# Nanobody variants against Holdemania SarZ

The target was the HTH-type transcriptional regulator SarZ from Holdemania, or possibly one domain of it: MKRIRRCLMQVSFSYLICQLRKDYTAFLQSRLDAFELTVGLFPYLIYLEHAGACTPSAMAKQLRQDNGHITRCLDKLEKLDCLKRCRSEQDGRAFVVSLTEKGRQICQEITAANRQWEQRALENLSEDQKNQLNQLLIQVVQDLRPAR

The starting binder was a 125-residue nanobody: EVQLVESGGGLVQPGGSLRLSCAASGFTLDDYWMSWVRQAPGKGLEWIGRINPEGYTNYNPSLKSLVTISRDNSKNTLYLQMNSLRAEDTATYYCARALFDFLDGLGPELIIDYWGQGTTVTVSS

Here is the predicted structure of the unmutated complex.
């Protein structure tokens, strides 16, 4: 005899979004604890994985964040040996930041963790259901974009 | 209105070279992350590479020796140079515009918000 699975009946859309974010964030944090990182710091490593290297000011511009905040986050990541600063060989006095091997490993673990969480969260849906869910969520998100 | 118009596709012999162009309008090219993507007949999308606002490029490792991405900011145009073409490089080639979306403490996603219509490259004897 199989147990009846608990289901969420008559709950709001906003409740569901909060539950998904809570579960995802907890899962991701549990994987980051091994690296002494918080969910708030890993985004800058992901940016560097995409960029290869960049100045702190270019990062701040692209992420639309304060330069002082970016500098403090990069300082913390450098102390954790996740990124390194190098002087530009050109006539600029700016420093360029890039990932260390540890930083690259962390980015790979984050990517793997995201994939695992999504696989678990969606494992009982068919491919057609996954596609429909994604399309509906895209429609909702697009209608909420502030440029409108 | 944002537009991306690819051109330069056509028939080329194996071993040949081809340069594709992507004319951008409605935005400044070097304010965004720009990518090239291809789709072979009957297959999924394959990422080729990208150029960031600072001009740094990144390539699919399997294609790195065969392709070069560049841009001419004065013409607001993105380029894809392809060399030593093979039959397996037959595909529709798209340029794509992307931006980072940084969601309140979660990692940034590089989101493609516009695609071109594509230009078709056929590599055949």
């Amino acid at each position: 005899m199989k147990r009846i699975r608990r289901c969420l009946m008559q709950v709001s859309f906003s409740y569901l979004i909060c539950q998904l974010r809570k579960d995802y964030t907890a899962f991701l944090q549990s994987r980051l604890d091994a690296f002494e990182l918080t969910v708030g710091l890993f985004p800058y490593l992901i940016y560097l994985e995409h960029a290869g290297a960049c100045t702190p000011s270019a990062m701040a511009k692209q992420l639309r964040q304060d330069n002082g905040h970016i500098t403090r986050c990069l300082d913390k990541l450098e102390k954790l040996d996740c990124l390194k600063r190098c002087r530009s060989e050109q006539d600029g006095r700016a420093f360029v930041v890039s990932l260390t091997e540890k930083g690259r490993q962390i980015c790979q673990e984050i990517t793997a963790a995201n994939r695992q969480w999504e696989q678990r969260a969606l494992e009982n849906l068919s491919e057609d259901q996954k596609n429909q869910l994604n399309q509906l969520l895209i429609q909702v998100v697009q209608d909420l974009r502030p440029a409108r | 209105e944002v537009q991306l118009v690819e051109s330069g596709g056509g028939l080329v012999q194996p071993g040949g070279s081809l340069r594709l162009s992507c004319a951008a309008s409605g935005f400044t090219l070097d304010d965004y992350w720009m990518s090239w993507v291809r789709q072979a007949p009957g297959k999924g999308l394959e990422w080729i590479g990208r150029i960031n606002p600072e001009g740094y490029t990144n390539y699919n490792p399997s294609l790195k020796s065969l392709v070069t991405i560049s841009r001419d900011n004065s013409k607001n145009t993105l380029y894809l140079q392809m060399n030593s073409l093979r039959a397996e490089d037959t595909a529709t080639y798209y340029c794509a515009r992307a931006l980072f979306d940084f969601l309140d403490g979660l990692g940034p996603e590089l989101i493609i918000d516009y695609w071109g219509q594509g230009t078709t490259v056929t590599v055949s004897s």

The site centred on the target helix carrying Phe42, Pro43, Ile46, Tyr47 and His50. The binder's CDR3 lay against this largely hydrophobic surface and reached target Arg21 and Arg145, while CDR1 and CDR2 met the region around target His50, Ala58 and Gln62. All structures and outcomes here came from a predictive model, not from measurement, and real binding may differ.

Numbering is sequential along each chain and follows no antibody scheme. Each round edited the incumbent, meaning the best binder so far, and edits were carried forward only where stated.

## CDR3 and the neighbouring loops

Round 1 combined Asn52Phe and Pro108Tyr. Asn52 had grazed target Ala51, while Pro108 had rested on target Pro43, Ile46, Tyr47 and Leu63. Predicted affinity hardly moved. Phe52 packed against target Ala51 and Tyr108 against target Phe42 and Ile46, but hydrogen bonds to target Gln62 and Arg21 disappeared elsewhere, so gains and losses may have cancelled.

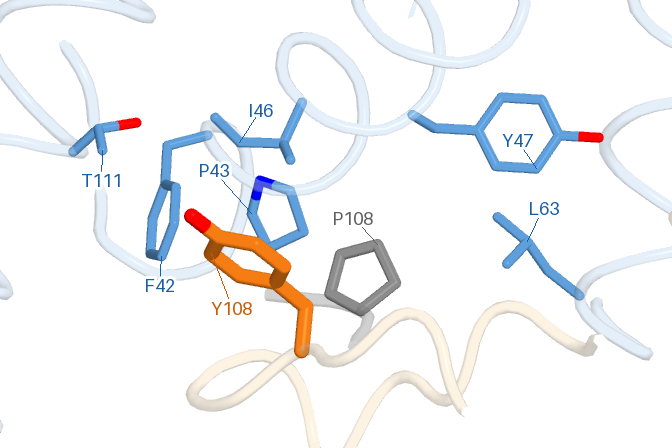
Pro108Tyr, with the old side chain in gray, the new in orange, and target residues including Phe42, Pro43 and Ile46 in blue. Only one of the repeated predictions is pictured each time, with dashes for its possible hydrogen bonds; the text counts only contacts that most of the models share.

Round 2 tried Trp33Ser and Asp101Glu. Trp33 had covered target Tyr47, His50 and Ala51 and hydrogen-bonded to target Gln62; Asp101 had formed a salt bridge with target Arg145. The variant came out about level in the prediction. Glu101 kept the bridge, while Ser33 made no lasting contact. New CDR2 hydrogen bonds to the target backbone perhaps compensated for the missing ring.

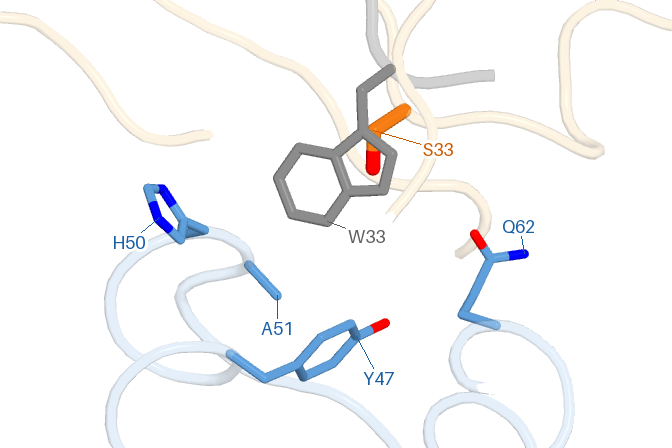
Trp33Ser beside target Tyr47, His50, Ala51 and Gln62.

In round 3, Asp104Glu lengthened a residue whose backbone had hydrogen-bonded to target Arg21. Predicted affinity stayed much the same. Glu104 only brushed that arginine, suggesting that the backbone bond contributed little.

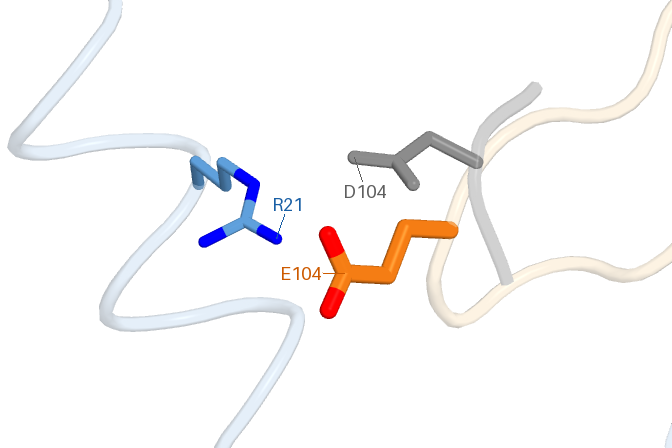
Asp104Glu beside target Arg21.

Round 4 paired Phe102Gly with Leu110Asn. Phe102 had lain against target Pro43, Tyr44 and Gln65, whereas Leu110 had no stable partner. The pair came out behind in the prediction, and the binder could not be placed reliably. Losing the aromatic ring and loosening the loop with glycine was a plausible cause, though neither edit was tested alone.

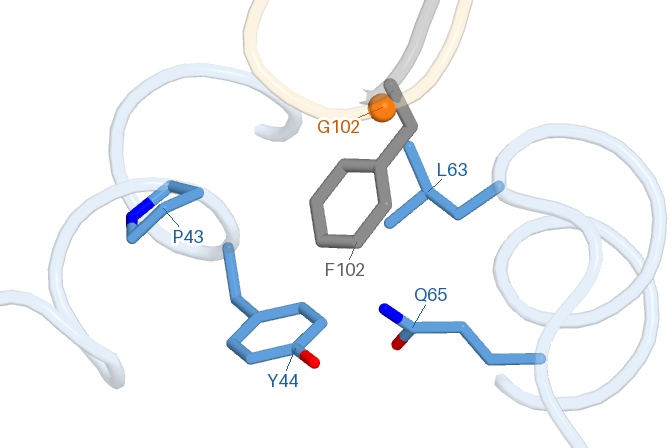
Phe102Gly with target Pro43, Tyr44, Leu63 and Gln65.

Round 5 introduced Ala98Glu and Gly107Ser. Ala98 had made no regular contact, and Gly107 had skimmed target Phe42 and Pro43. Predicted affinity was far higher, and both edits entered the incumbent. Glu98 still had no partner and Ser107 only grazed target Tyr24, but the binder shifted, letting its Asn52 and Glu54 hydrogen-bond to the backbone of target Ala51, Ala53 and Thr55. The benefit may therefore have been indirect, with an altered CDR3 seating CDR2 better.

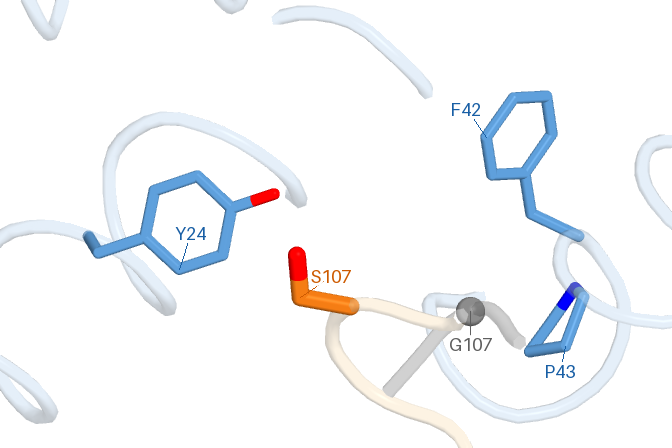
Gly107Ser near target Tyr24, Phe42 and Pro43.

Round 6 tested Ile112Thr, at a CDR3 position without sustained target contact. It came out far behind in the prediction. Thr112 was no more engaged, but binder Arg50 lost its bond to the backbone of target His50, and binder Asn58 left target Gly52. The contacts did not explain how the effect reached CDR2.

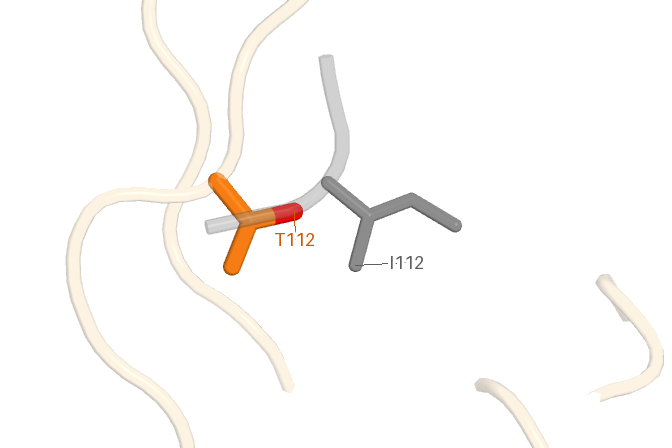
Ile112Thr, with no target residue near enough to draw.

## The edges of the central patch

Round 7 made Tyr56Ile and Asp104Thr. In the incumbent, Tyr56 had nestled against target Ala53, Cys54, Gln90 and Val96 and hydrogen-bonded to target Ser88, while Asp104 had formed a salt bridge with target Arg21. Predicted affinity was much lower. Neither replacement held a contact, and the binder moved, gaining CDR3 contacts but shedding CDR2 bonds to the target backbone. Loss of the ring, the charge or both could have been responsible.

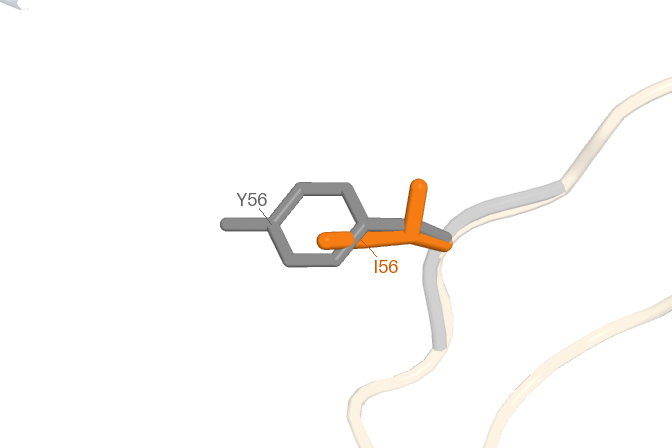
Tyr56Ile, with the old binder overlaid on the new pose and no target residue close enough to draw.

In round 8, Leu103Ser replaced a side chain that had just reached target Arg145. This variant came out ahead in the prediction and became the incumbent. Ser103 had no steady partner; binder Pro108 gained packing against target Phe42, and binder Trp33 lost its bond to target Gln62. A small polar residue may have suited a position where leucine buried little against the target.

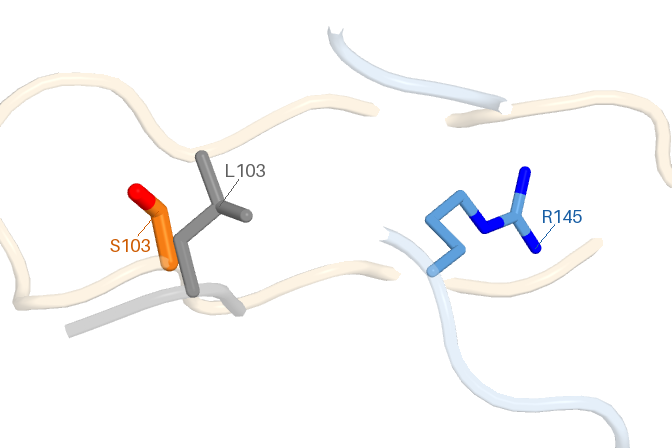
Leu103Ser near target Arg145.

Round 9 brought together Asn58Glu and Phe102Met. Asn58 had hydrogen-bonded to the backbone of target Glu49 and His50 and touched target Gly52; Phe102 had sat on target Pro43, Tyr44 and Leu63. Predicted affinity was lower. Met102 kept the same partners and Glu58 bonded to target His50, but several CDR2 hydrogen bonds vanished. A negative charge near target Glu49, or methionine's greater flexibility, might have been the cost.

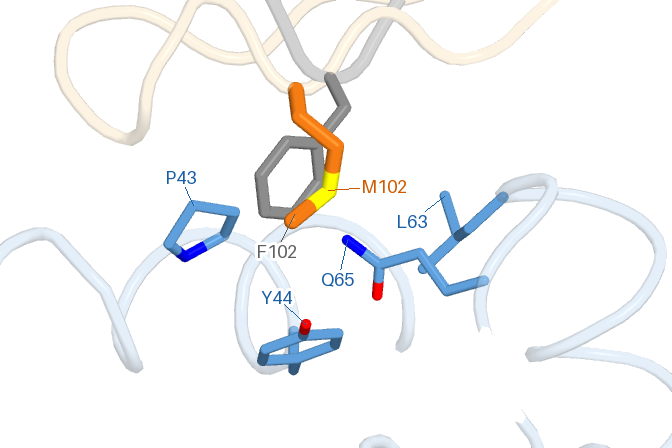
Phe102Met against target Pro43, Tyr44, Leu63 and Gln65.

Round 10 tried Asp31Asn in CDR1, where the binder backbone had hydrogen-bonded to target Gln62. The prediction was essentially a tie. Asn31 preserved the bond, as expected for a contact that did not use the side chain.

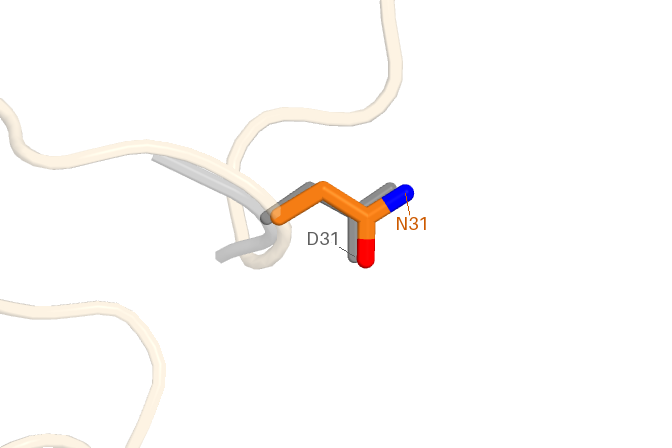
Asp31Asn, with no target residue within drawing distance.

## The CDR2 surface and the middle of CDR3

Round 11 combined Tyr56Ile with Leu110Tyr. Tyr56 had covered target Ala53, Cys54 and Val96, and Leu110 had leaned on target His50. The design fell far behind in the prediction. Tyr110 added packing and a hydrogen bond at target Tyr47, yet Ile56 retained only target Ala53. Isoleucine probably could not span the surface that the flat ring had covered, although Tyr110 may also have disturbed CDR3.

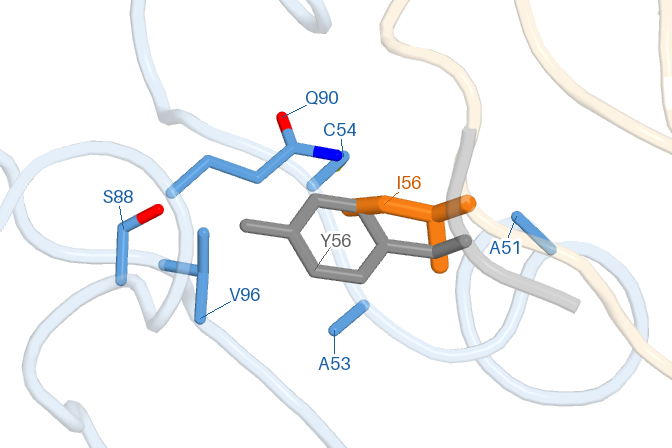
Tyr56Ile among target residues including Ala53, Cys54 and Val96.

Round 12 tested Arg50Asn and Gly105Trp. Arg50 had bonded to the backbone of target His50, and Gly105 had lightly touched target Val39, Phe42 and Pro43. Predicted affinity was far lower. Asn50 kept the bond and Trp105 reached target Tyr24, Leu28, Val39 and Phe42, but CDR2 lost bonds to target Ala53 and Thr55. Added bulk at one end of the interface may have unseated the other, though the shorter Asn50 could have contributed.

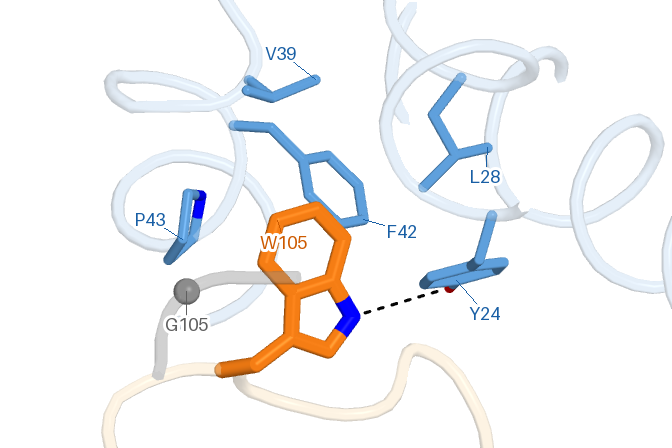
Gly105Trp with target Tyr24, Leu28, Val39, Phe42 and Pro43.

In round 13, Tyr56Arg alone replaced the ring lying on target Ala53, Cys54 and Val96. It came out behind in the prediction. Arg56 touched only target Gly52, and neighbouring CDR2 hydrogen bonds were lost, although binder Asp31 gained a salt bridge to target Lys61. The patch seemed to prefer a broad ring to a flexible, charged chain.

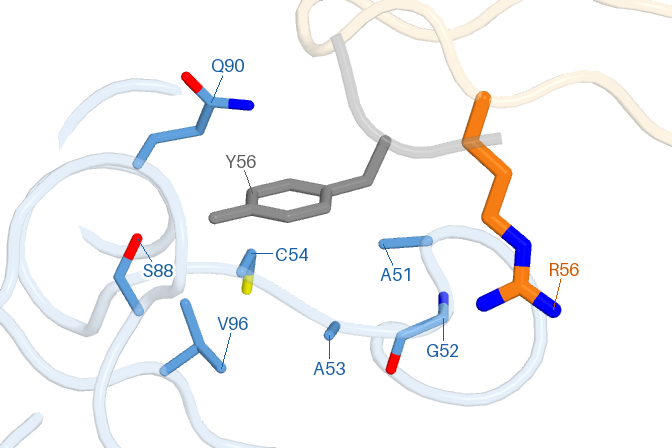
Tyr56Arg near target Gly52, Ala53, Cys54 and Val96.

## Around target Tyr47, His50 and the adjoining loop

Round 14 paired Tyr56Leu with Phe100Val. Tyr56 had rested on target Ala53, Cys54 and Val96, and Phe100 on target Ile46, Tyr47, His50 and Leu63. Predicted affinity was much lower, and no dependable pose emerged. The smaller aliphatic side chains presumably left these surfaces poorly filled, but their effects could not be separated.

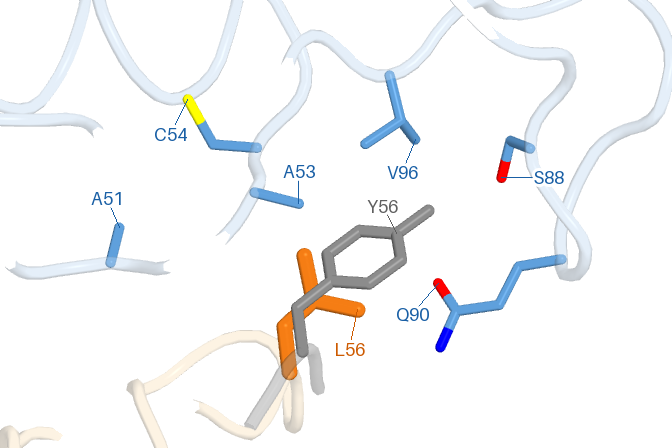
Tyr56Leu with target residues including Ala53, Cys54 and Val96.

Round 15 made Asn58Trp and Phe100Asn. Asn58 had bonded to the backbone of target Glu49 and His50, and Phe100 had occupied the patch around target Tyr47. The variant finished far behind in the prediction, with its placement too uncertain to assign contacts. Tryptophan may have crowded the end of the target helix, and polar asparagine was probably a poor substitute for a hydrophobic ring.

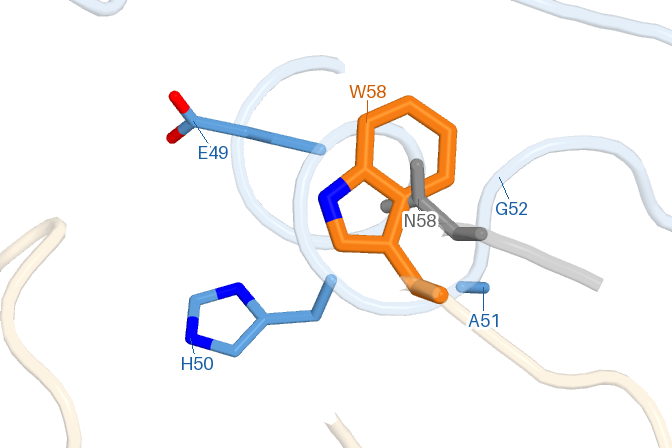
Asn58Trp beside target Glu49, His50, Ala51 and Gly52.

Round 16 joined Asp31Asn to Gly105Ile. The Asp31 backbone had bonded to target Gln62, and Gly105 had skirted target Val39, Phe42 and Pro43. Predicted affinity was far lower. Ile105 met target Ile46, Asn31 lost its contact, and CDR2 again gave up bonds to target Ala53 and Thr55. Because Asp31Asn alone had been neutral, bulk at binder position 105 was the likelier cause.

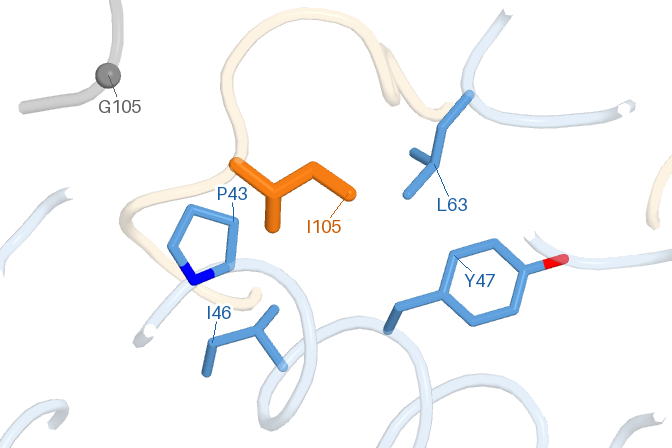
Gly105Ile, with the old binder overlaid on the new pose, near target Pro43, Ile46, Tyr47 and Leu63.

Round 17 tried Glu54Gln and Phe100Leu. Glu54 had hydrogen-bonded to target Thr55, packed against it and target Ala58, and bonded through its own backbone to target Gln90. Phe100 had spanned target Ile46, Tyr47, His50 and Leu63. The pair came out behind in the prediction. Gln54 lost only the bond to target Gln90, whereas Leu100 kept only target Tyr47, suggesting that reduced packing mattered, though neither edit was isolated.

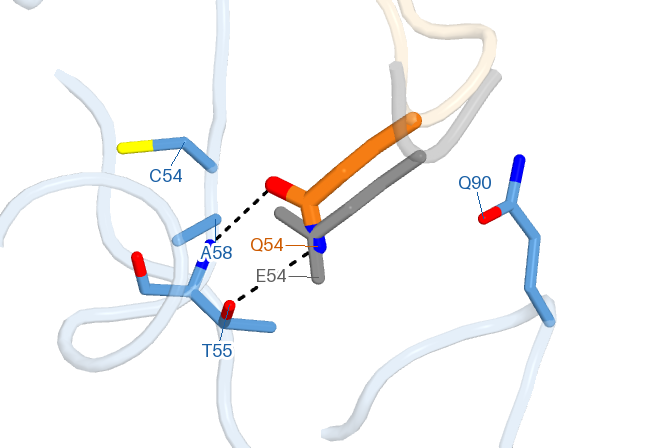
Glu54Gln with target Cys54, Thr55, Ala58 and Gln90.

Round 18 combined Asn58Val and Ile112Thr. Asn58 had bonded to the backbone of target Glu49 and His50 and touched target Gly52; Ile112 had no lasting contact. Predicted affinity was higher, and both edits were kept. Val58 only brushed target Glu49 through Gly52 and Thr112 had no partner, but binder Trp33 regained its bond to target Gln62 and binder Glu54 packed against target Cys54. A compact valine might have let CDR2 settle, but the contacts did not explain the contrast with Ile112Thr alone on an earlier incumbent.

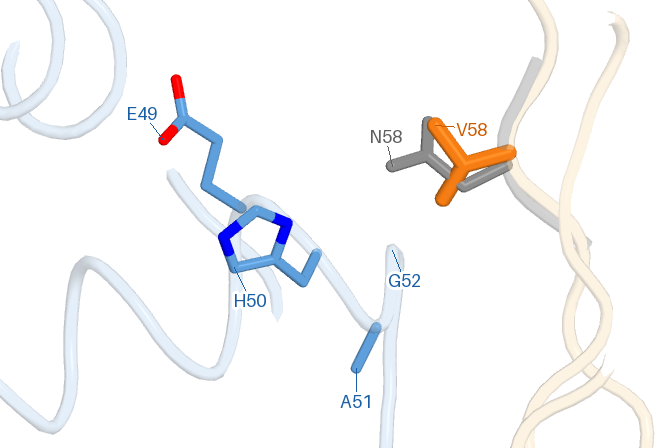
Asn58Val beside target Glu49, His50, Ala51 and Gly52.

## The whole interface

The best design carried Asn58Val, Ala98Glu, Leu103Ser, Gly107Ser and Ile112Thr. Its interface was confidently modelled, and its predicted affinity was far higher than that of the start.

Final sequence: EVQLVESGGGLVQPGGSLRLSCAASGFTLDDYWMSWVRQAPGKGLEWIGRINPEGYTVYNPSLKSLVTISRDNSKNTLYLQMNSLRAEDTATYYCARELFDFSDGLSPELITDYWGQGTTVTVSS

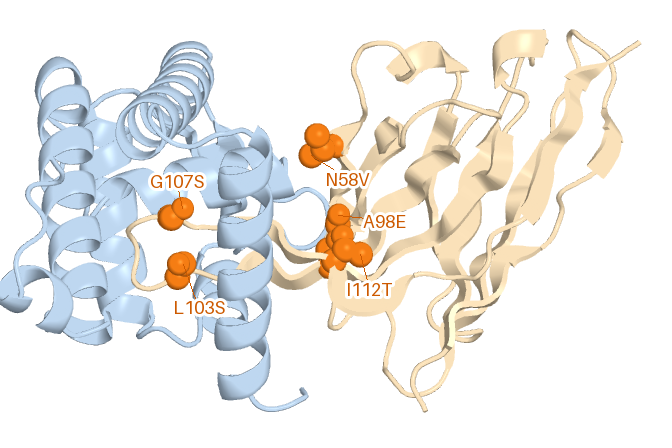
The final complex, with the target in pale blue, the binder in pale orange and side chains that differ from the start as orange spheres.

The predictions favored a hydrophobic CDR3 face, with binder Phe100, Phe102 and Pro108 covering the target's central helix and Leu63. Around it, binder Asp101 and Asp104 paired with target Arg145 and Arg21, and binder Leu106 and Leu110 added packing. In CDR2, they favored aromatic Tyr56 over target Ala53, Cys54 and Val96, with polar binder Asn52 and Glu54 bonding to the target backbone.

Designs fared worse in the prediction when they replaced the rings at binder positions 56, 100 or 102, or put bulk in place of Gly105, although only position 56 was tested alone. Small polar serine suited binder position 103, while threonine at 112 was favored only alongside Val58. Extra CDR3 contacts were not rewarded when CDR2 lost its hydrogen bonds to the target loop.